The target is DNA-binding protein HU-beta, from bacteria.

Target sequence: MNKNDLVAHVAEASGLSKTDATKAVDAVFDSIAESLKNGDEVRLVGFGTFAVAERPATEGRNPRTGEKIDIPASKQPKFKAGKTLKDALN

Starting minibinder: SEAERAATAIVNLIIDLARNPKKKKLAKELAETFNDELVKKLDEKGLGENYDSSEFDAFIDAIDQ

Structure prediction before any mutation:
Amino acid sequence: MNKNDLVAHVAEASGLSKTDATKAVDAVFDSIAESLKNGDEVRLVGFGTFAVAERPATEGRNPRTGEKIDIPASKQPKFKAGKTLKDALN
Amino acid sequence: SEAERAATAIVNLIIDLARNPKKKKLAKELAETFNDELVKKLDEKGLGENYDSSEFDAFIDAIDQ
């Protein structure tokens, strides 16, 4: 199963051409990823929320050697299932 | 936003297929593909390494339940 197969099912379900369904599917993934890059959440009603935790850059030490290490700023994207989704599958 | 509504429509299609006993395998494959494509896009933006998909994976596994 690949992206083109997903596009085909979206096109069939929605009545869109494959060209328009391709654009819609690509826009969905790009928009989710771009929002998370910007620190914004993406809420999909009835499903869940894509969110990101941001951690600032810090300094730490290697506990084995005592050597200073830089811990860079990081982002952790995460999907959090909504209650409705959990209920729909139980 | 329009993107959020479009994404919601896609996942609702997957959920509807998952509720049909004859379509559960298709629903699982589409859900896996959705998550895989999202991971690819996150990688392009430098976010893919730490992506925690564990609750999405649990949803995918639950489709066969």

All structures and binding outcomes described here were predicted by a model, and none was measured in a laboratory.

## Mutant 1

The first replacements were E2L, V11P, N35H and K45Y. The binder's E2 and N35 had no steady partners, V11 touched target F47, and K45 lay against target A33, E34 and K37, forming salt bridges with D30 and E34. Per the model, binding moved upward, and this became the best design so far.

L2 reached target L16, D20 and A24, while Y45 traded the salt bridges for a backbone hydrogen bond to K37. The added nonpolar contact may have helped, though no replacement was isolated.

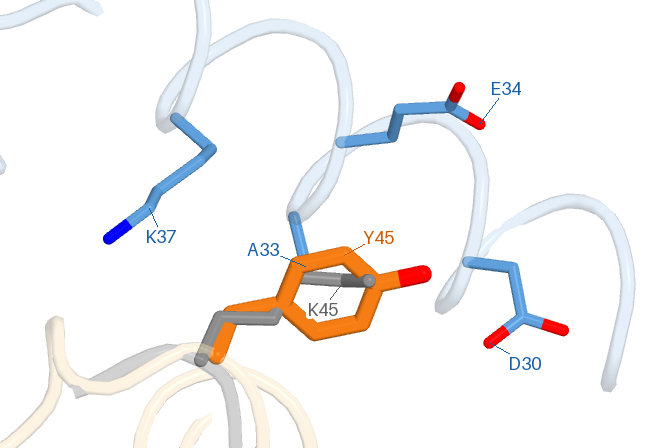
K45Y near target D30, A33, E34 and K37, with the old side chain gray, the new one orange and the target's residues blue. Dashes in these pictures mark polar contacts in a single prediction; the text goes by what most predictions agree on, which may be fewer bonds.

## Mutant 2

L30H and Y45G changed a leucine touching target M1, L6 and H9, and the tyrosine lying on target A33, E34 and K37. This mutant was predicted to bind worse and was dropped.

H30 lost target L6, and G45 held no steady contact. Glycine offers no side chain and destabilizes helices, which probably contributed.

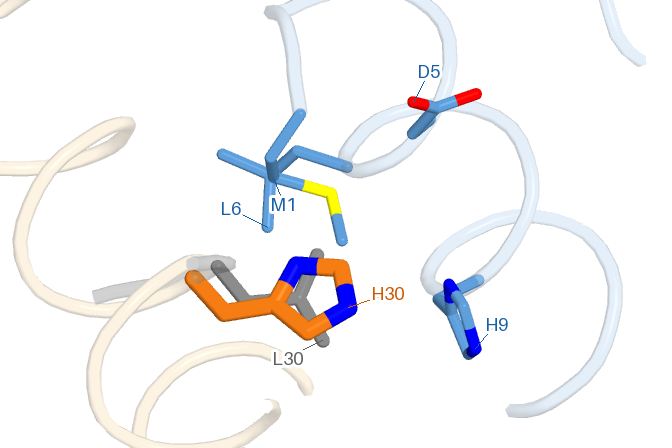
L30H near target M1, D5, L6 and H9.

## Mutant 3

Next came R19Q, E37D, L47Q and E55K. On the target, R19 had touched A88, E37 had met K3 and F29, L47 had covered L36, K37 and P77, and E55 had bonded to K80 and the A81 backbone. With these installed, the binder was predicted to be inferior and was set aside.

D37 kept its partners, but Q19 only grazed target A88, Q47 lost P77, and K55 lost both bonds. Placing a positive charge near target K80 was a plausible cost.

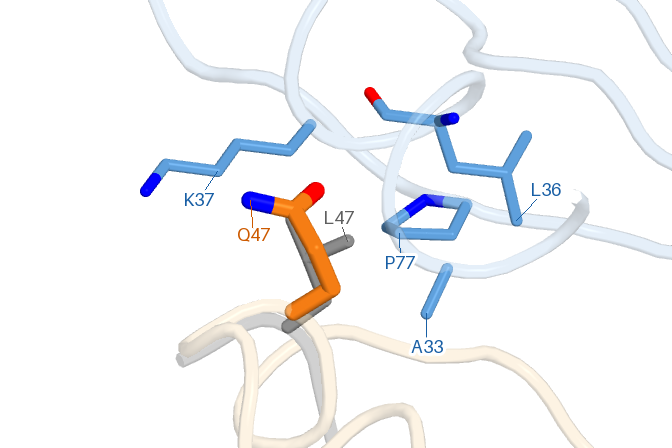
L47Q near target A33, L36, K37 and P77.

## Mutant 4

This mutant combined L26N, N50V, Y51F and D52N. L26 had touched target H9, while the three loop residues had run along target K75 to K78. The model indicated a weaker interface, so none was kept.

N26 left target H9, yet F51 and N52 both gained contacts, including target F79. Those gains did not explain the decline.

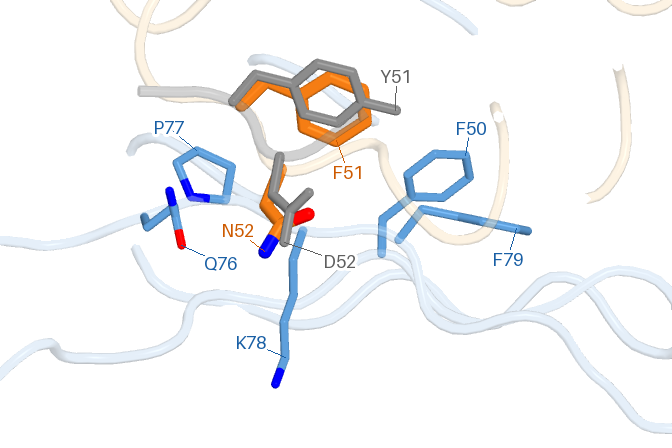
D52N and Y51F near target F50, Q76, P77, K78 and F79.

## Mutant 5

F34I, D52W, F56L and F59W were tried together. On the target, F34 had touched F29, D52 had paired with the P77 backbone, F56 had met F47, F50 and F79, and F59 had met F47, L85 and L89. Predicted binding moved sharply downward, and the mutant was discarded.

The model could not place the binder reliably. Reshaping three aromatic contacts at once may have spoiled the fit, but no single cause could be assigned.

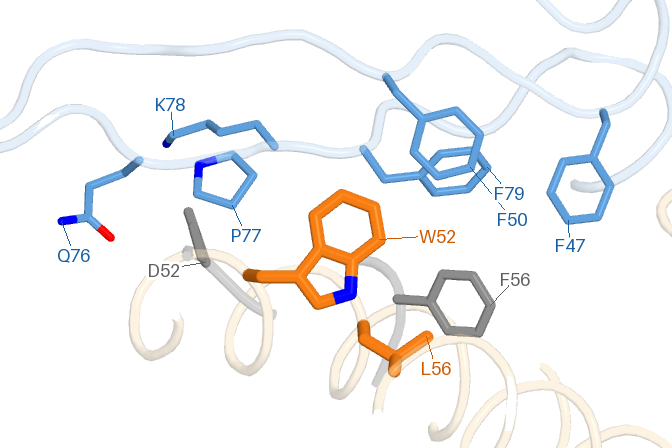
D52W and F56L near target F47, F50, Q76, P77, K78 and F79.

## Mutant 6

L17S changed a residue with no steady partner, and F56L changed the ring touching target F47, F50 and F79. This pair was predicted to bind better, giving a new best design so far.

S17 made no steady contact and L56 kept only target F79, while binder I14 reached target F47. A smaller side chain may have let its neighbors settle, although L17S could also have contributed.

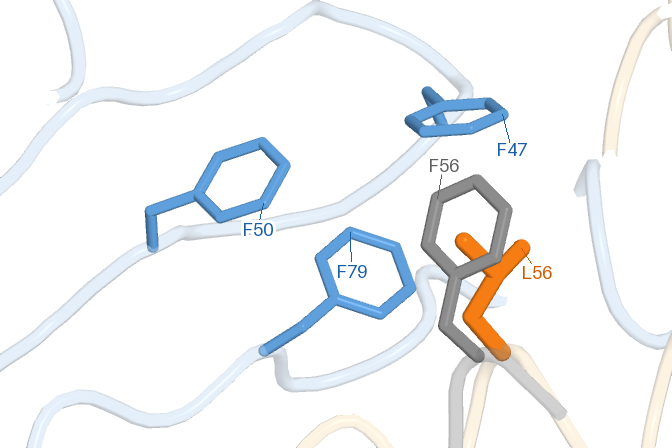
F56L near target F47, F50 and F79.

## Mutant 7

E37Q and L56G altered the residues touching target K3 and F29, and target F79, respectively. With both installed, the binder was predicted to be far inferior, and neither was retained.

Q37 kept its partners. G56 scarcely reached target F79, and binder E55 lost its bonds to target K80 and A81. Glycine probably left a cavity and loosened the third helix.

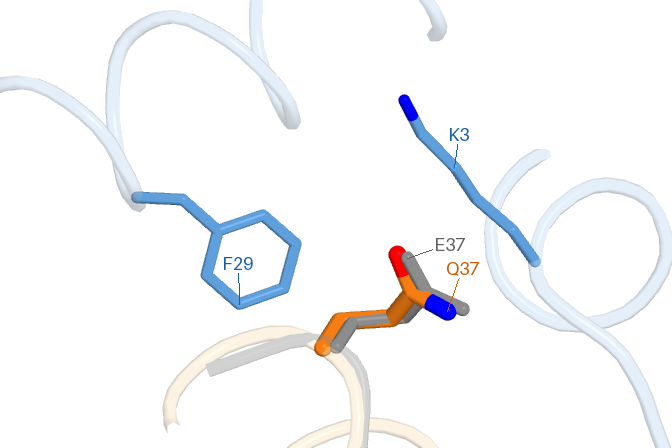
E37Q near target K3 and F29.

## Mutant 8

In R5K and Y45K, the arginine had touched target L16 and hydrogen-bonded to the S14 backbone, and the tyrosine had rested on target A33, E34 and K37. The model left the interface about as strong, so the best design so far stood.

K5 lost the hydrogen bond, while K45 lost target K37 but formed a salt bridge with E34. Either the effects offset each other or both were small.

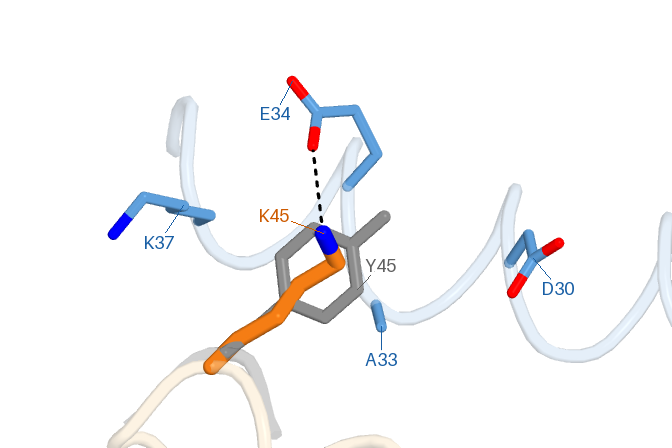
Y45K near target D30, A33, E34 and K37.

## Mutant 9

A18W enlarged a residue grazing target A88 and L89, and Y51F removed the hydroxyl from a ring on target P77, K78 and F79. Per the model, binding moved downward, and the pair was dropped.

W18 touched target A88 and F51 added F50, but binder R19 lost target A88. Tryptophan may have displaced its neighbor, though Y51F had now appeared in two declines.

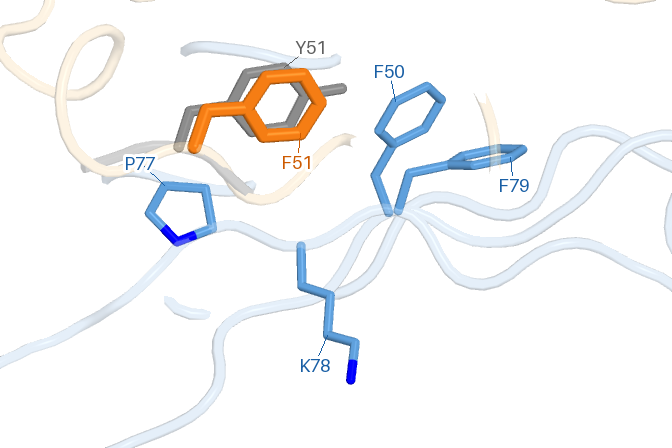
Y51F near target F50, P77, K78 and F79.

## Mutant 10

The replacements were I14M, L47W, E55N and A62F. On the target, I14 had touched F47, L47 had covered L36, K37 and P77, E55 had bonded to K80 and A81, and A62 had grazed L89. This mutant was predicted to bind far worse and was not kept.

M14 held its contact, W47 added target V52, and F62 leaned on L89. N55 shifted to target F79, giving up the salt bridge. That loss, or crowding by the larger rings, may have outweighed the gains.

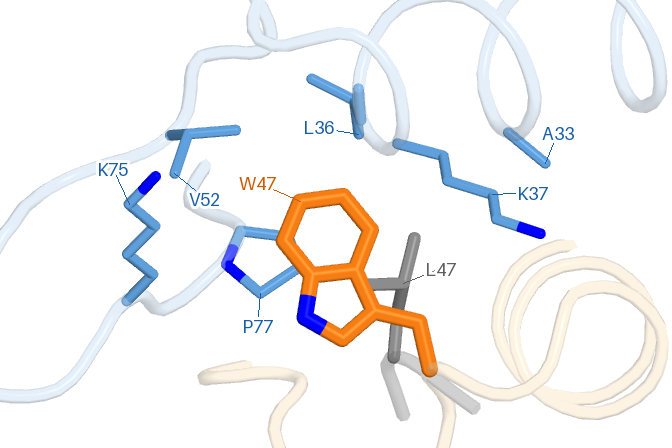
L47W near target A33, L36, K37, V52, K75 and P77.

## Mutant 11

R19L and K24Q replaced an arginine on target A88 and a lysine brushing target L89. The resulting binder was predicted to be inferior and was set aside.

L19 still touched target A88, while Q24 had no steady partner. Both replacements removed positive charge, but the contacts offered little explanation.

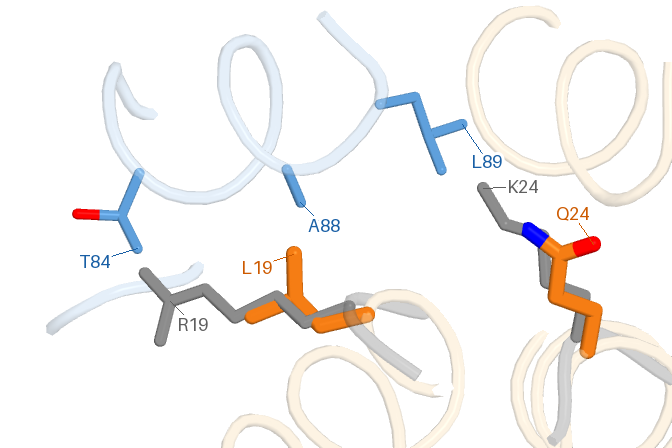
R19L and K24Q near target T84, A88 and L89.

## Mutant 12

Here I10Y, L13Y, F34L and L47D were combined. On the target, I10 had grazed V10, L13 had touched H9, V10 and A13, F34 had met F29, F47 and F50, and L47 had covered L36, K37 and P77. The model indicated a much weaker interface, and all four were discarded.

Y10 gained target L6 and F29, and Y13 hydrogen-bonded to H9. However, L34 lost target F50 and D47 kept only P77. A shrunken aromatic cluster and a charge on a nonpolar patch were likely costs.

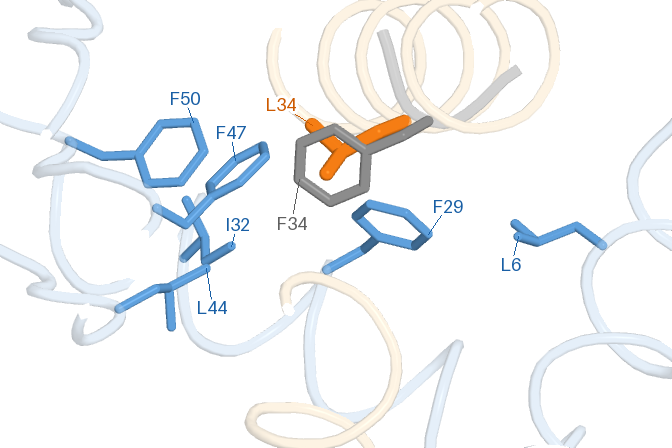
F34L near target L6, F29, I32, L44, F47 and F50.

## Mutant 13

This mutant carried I10A, L47Y, L56I and F59N. Their predecessors had met the target lightly at V10, then at L36, K37 and P77, at F79, and at L85 and L89, respectively. Predicted binding fell steeply, so the best design so far was unchanged.

A10 and I56 kept similar contacts. Y47 hydrogen-bonded to the target's K37 backbone but lost L36, and N59 lost L85. A small polar side chain probably covered the target's leucines poorly.

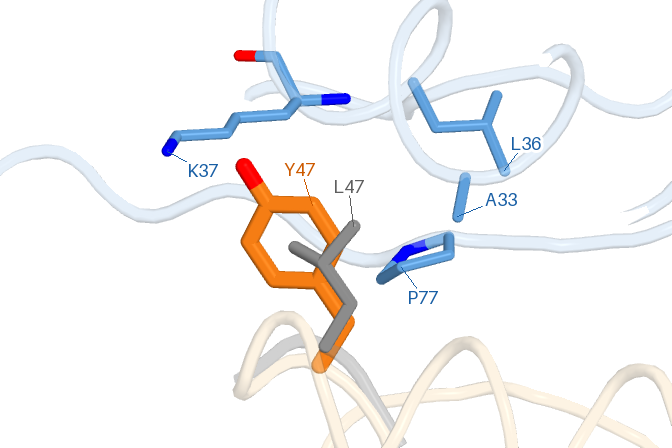
L47Y near target A33, L36, K37 and P77.

## Mutant 14

L26E changed the leucine on target H9, and D52N changed a residue touching target Q76 and K78 and pairing with the P77 and F79 backbone. The pair was predicted to bind about the same and was not adopted.

E26 only brushed target H9, and N52 preserved every contact. Backbone hydrogen bonds need no side-chain charge, which may explain the tolerance and made D52N an unlikely cause of mutant 4's decline.

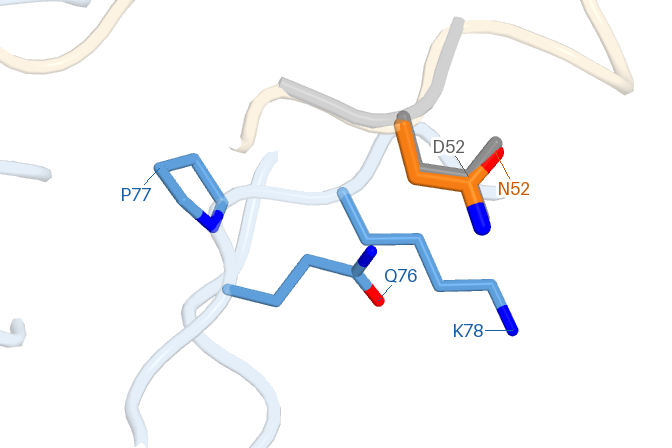
D52N near target Q76, P77 and K78.

## Mutant 15

I10L, P11I, E37Q and F59W came together. On the target, I10 had grazed V10, P11 had touched L44 and F47, E37 had met K3 and F29, and F59 had met L85 and L89. With these installed, the binder was predicted to be superior, and it became the best design so far.

L10 packed against target L6 and V10, I11 added G46, Q37 kept its partners, and W59 hydrogen-bonded to the L85 backbone. Fuller packing and removal of a mid-helix proline plausibly helped, though the credit could not be divided.

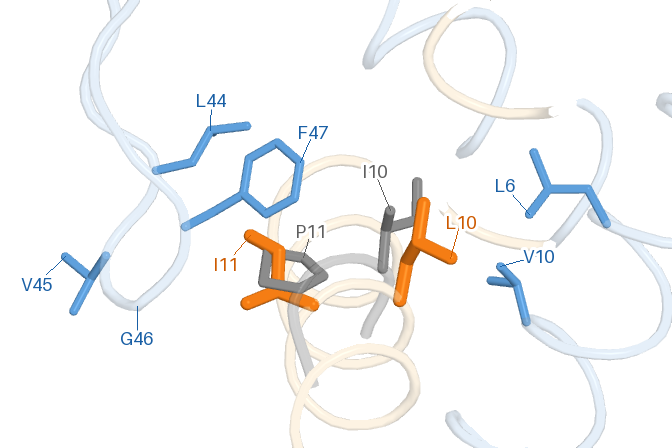
P11I and I10L near target L6, V10, L44, V45, G46 and F47.

## Mutant 16

The replacements were A18G, Q37F, L42K and D52A. On the target, A18 had grazed A88, Q37 had touched K3 and F29, L42 had met A33, and D52 had lain along P77 to F79. The model indicated a greatly weakened interface, and the mutant was dropped.

No dependable binding arrangement emerged, so contacts could not explain the result. A helical glycine and a charge at a nonpolar contact were possible causes.

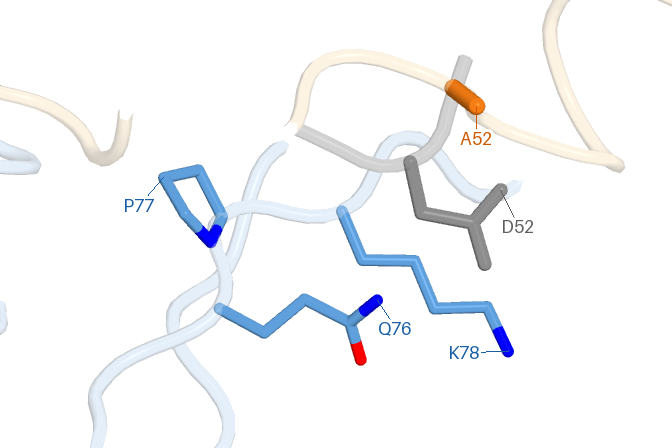
D52A, laid onto the earlier design's pose, near target Q76, P77 and K78.

## Mutant 17

I14M, R19Q, F34R and Y45F were tried together. On the target, I14 had grazed F47 and L85, R19 had touched A88, F34 had met F29, F47 and F50, and Y45 had rested on A33, E34 and K37. Per the model, binding moved far downward, and none was kept.

M14 packed against target F47 and Q19 hydrogen-bonded to the A88 backbone, but F45 lost the bond to K37 and R34 lost F50. Burying a charge among phenylalanines was probably costly.

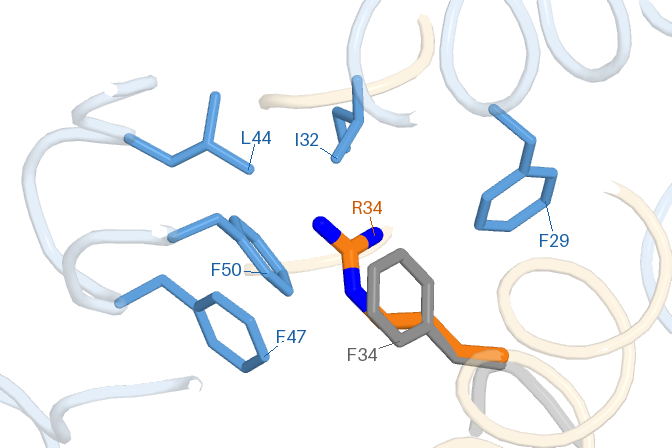
F34R near target F29, I32, L44, F47 and F50.

## What the predictions favor

Mutant 15 was the best design overall, with a confidently modelled interface and far better predicted binding than the start. It carried E2L, I10L, V11I, L17S, N35H, E37Q, K45Y, F56L and F59W.

Final sequence: SLAERAATALINLIIDSARNPKKKKLAKELAETFHDQLVKKLDEYGLGENYDSSELDAWIDAIDQ

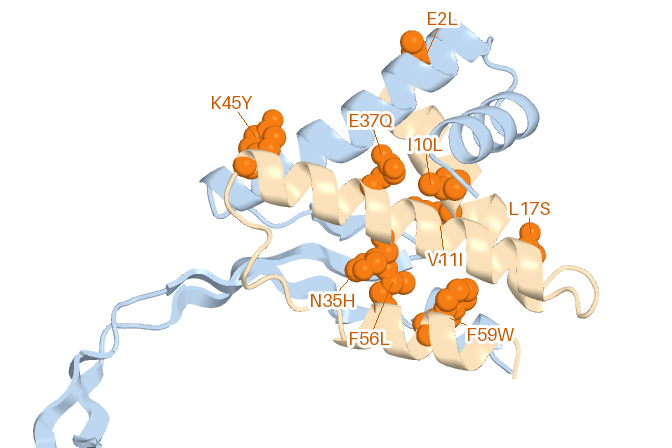
The final complex, with the target pale blue, the binder pale orange and side chains that differ from the start as orange spheres.

The predictions favored hydrophobic coverage of the target's F29, F47, F50 and F79, supplied by binder I11, F34, L38, Y51 and L56. At the edges, they favored binder L10 on target L6 and V10, L47 on target L36 and P77, and a large aromatic at binder position 59 on target L85 and L89.

The favored polar contacts were backbone pairing from binder position 52, as aspartate or asparagine, to target P77 and F79, and a salt bridge from binder E55 to target K80. Binder position 45 accepted tyrosine or lysine.

Every mutant that replaced the binder's R19, F34, L47, Y51 or E55 fared worse in the model, although always with other replacements present. The predictions also argued against helical glycines, charges on nonpolar patches, and adding bulk merely to gain contacts.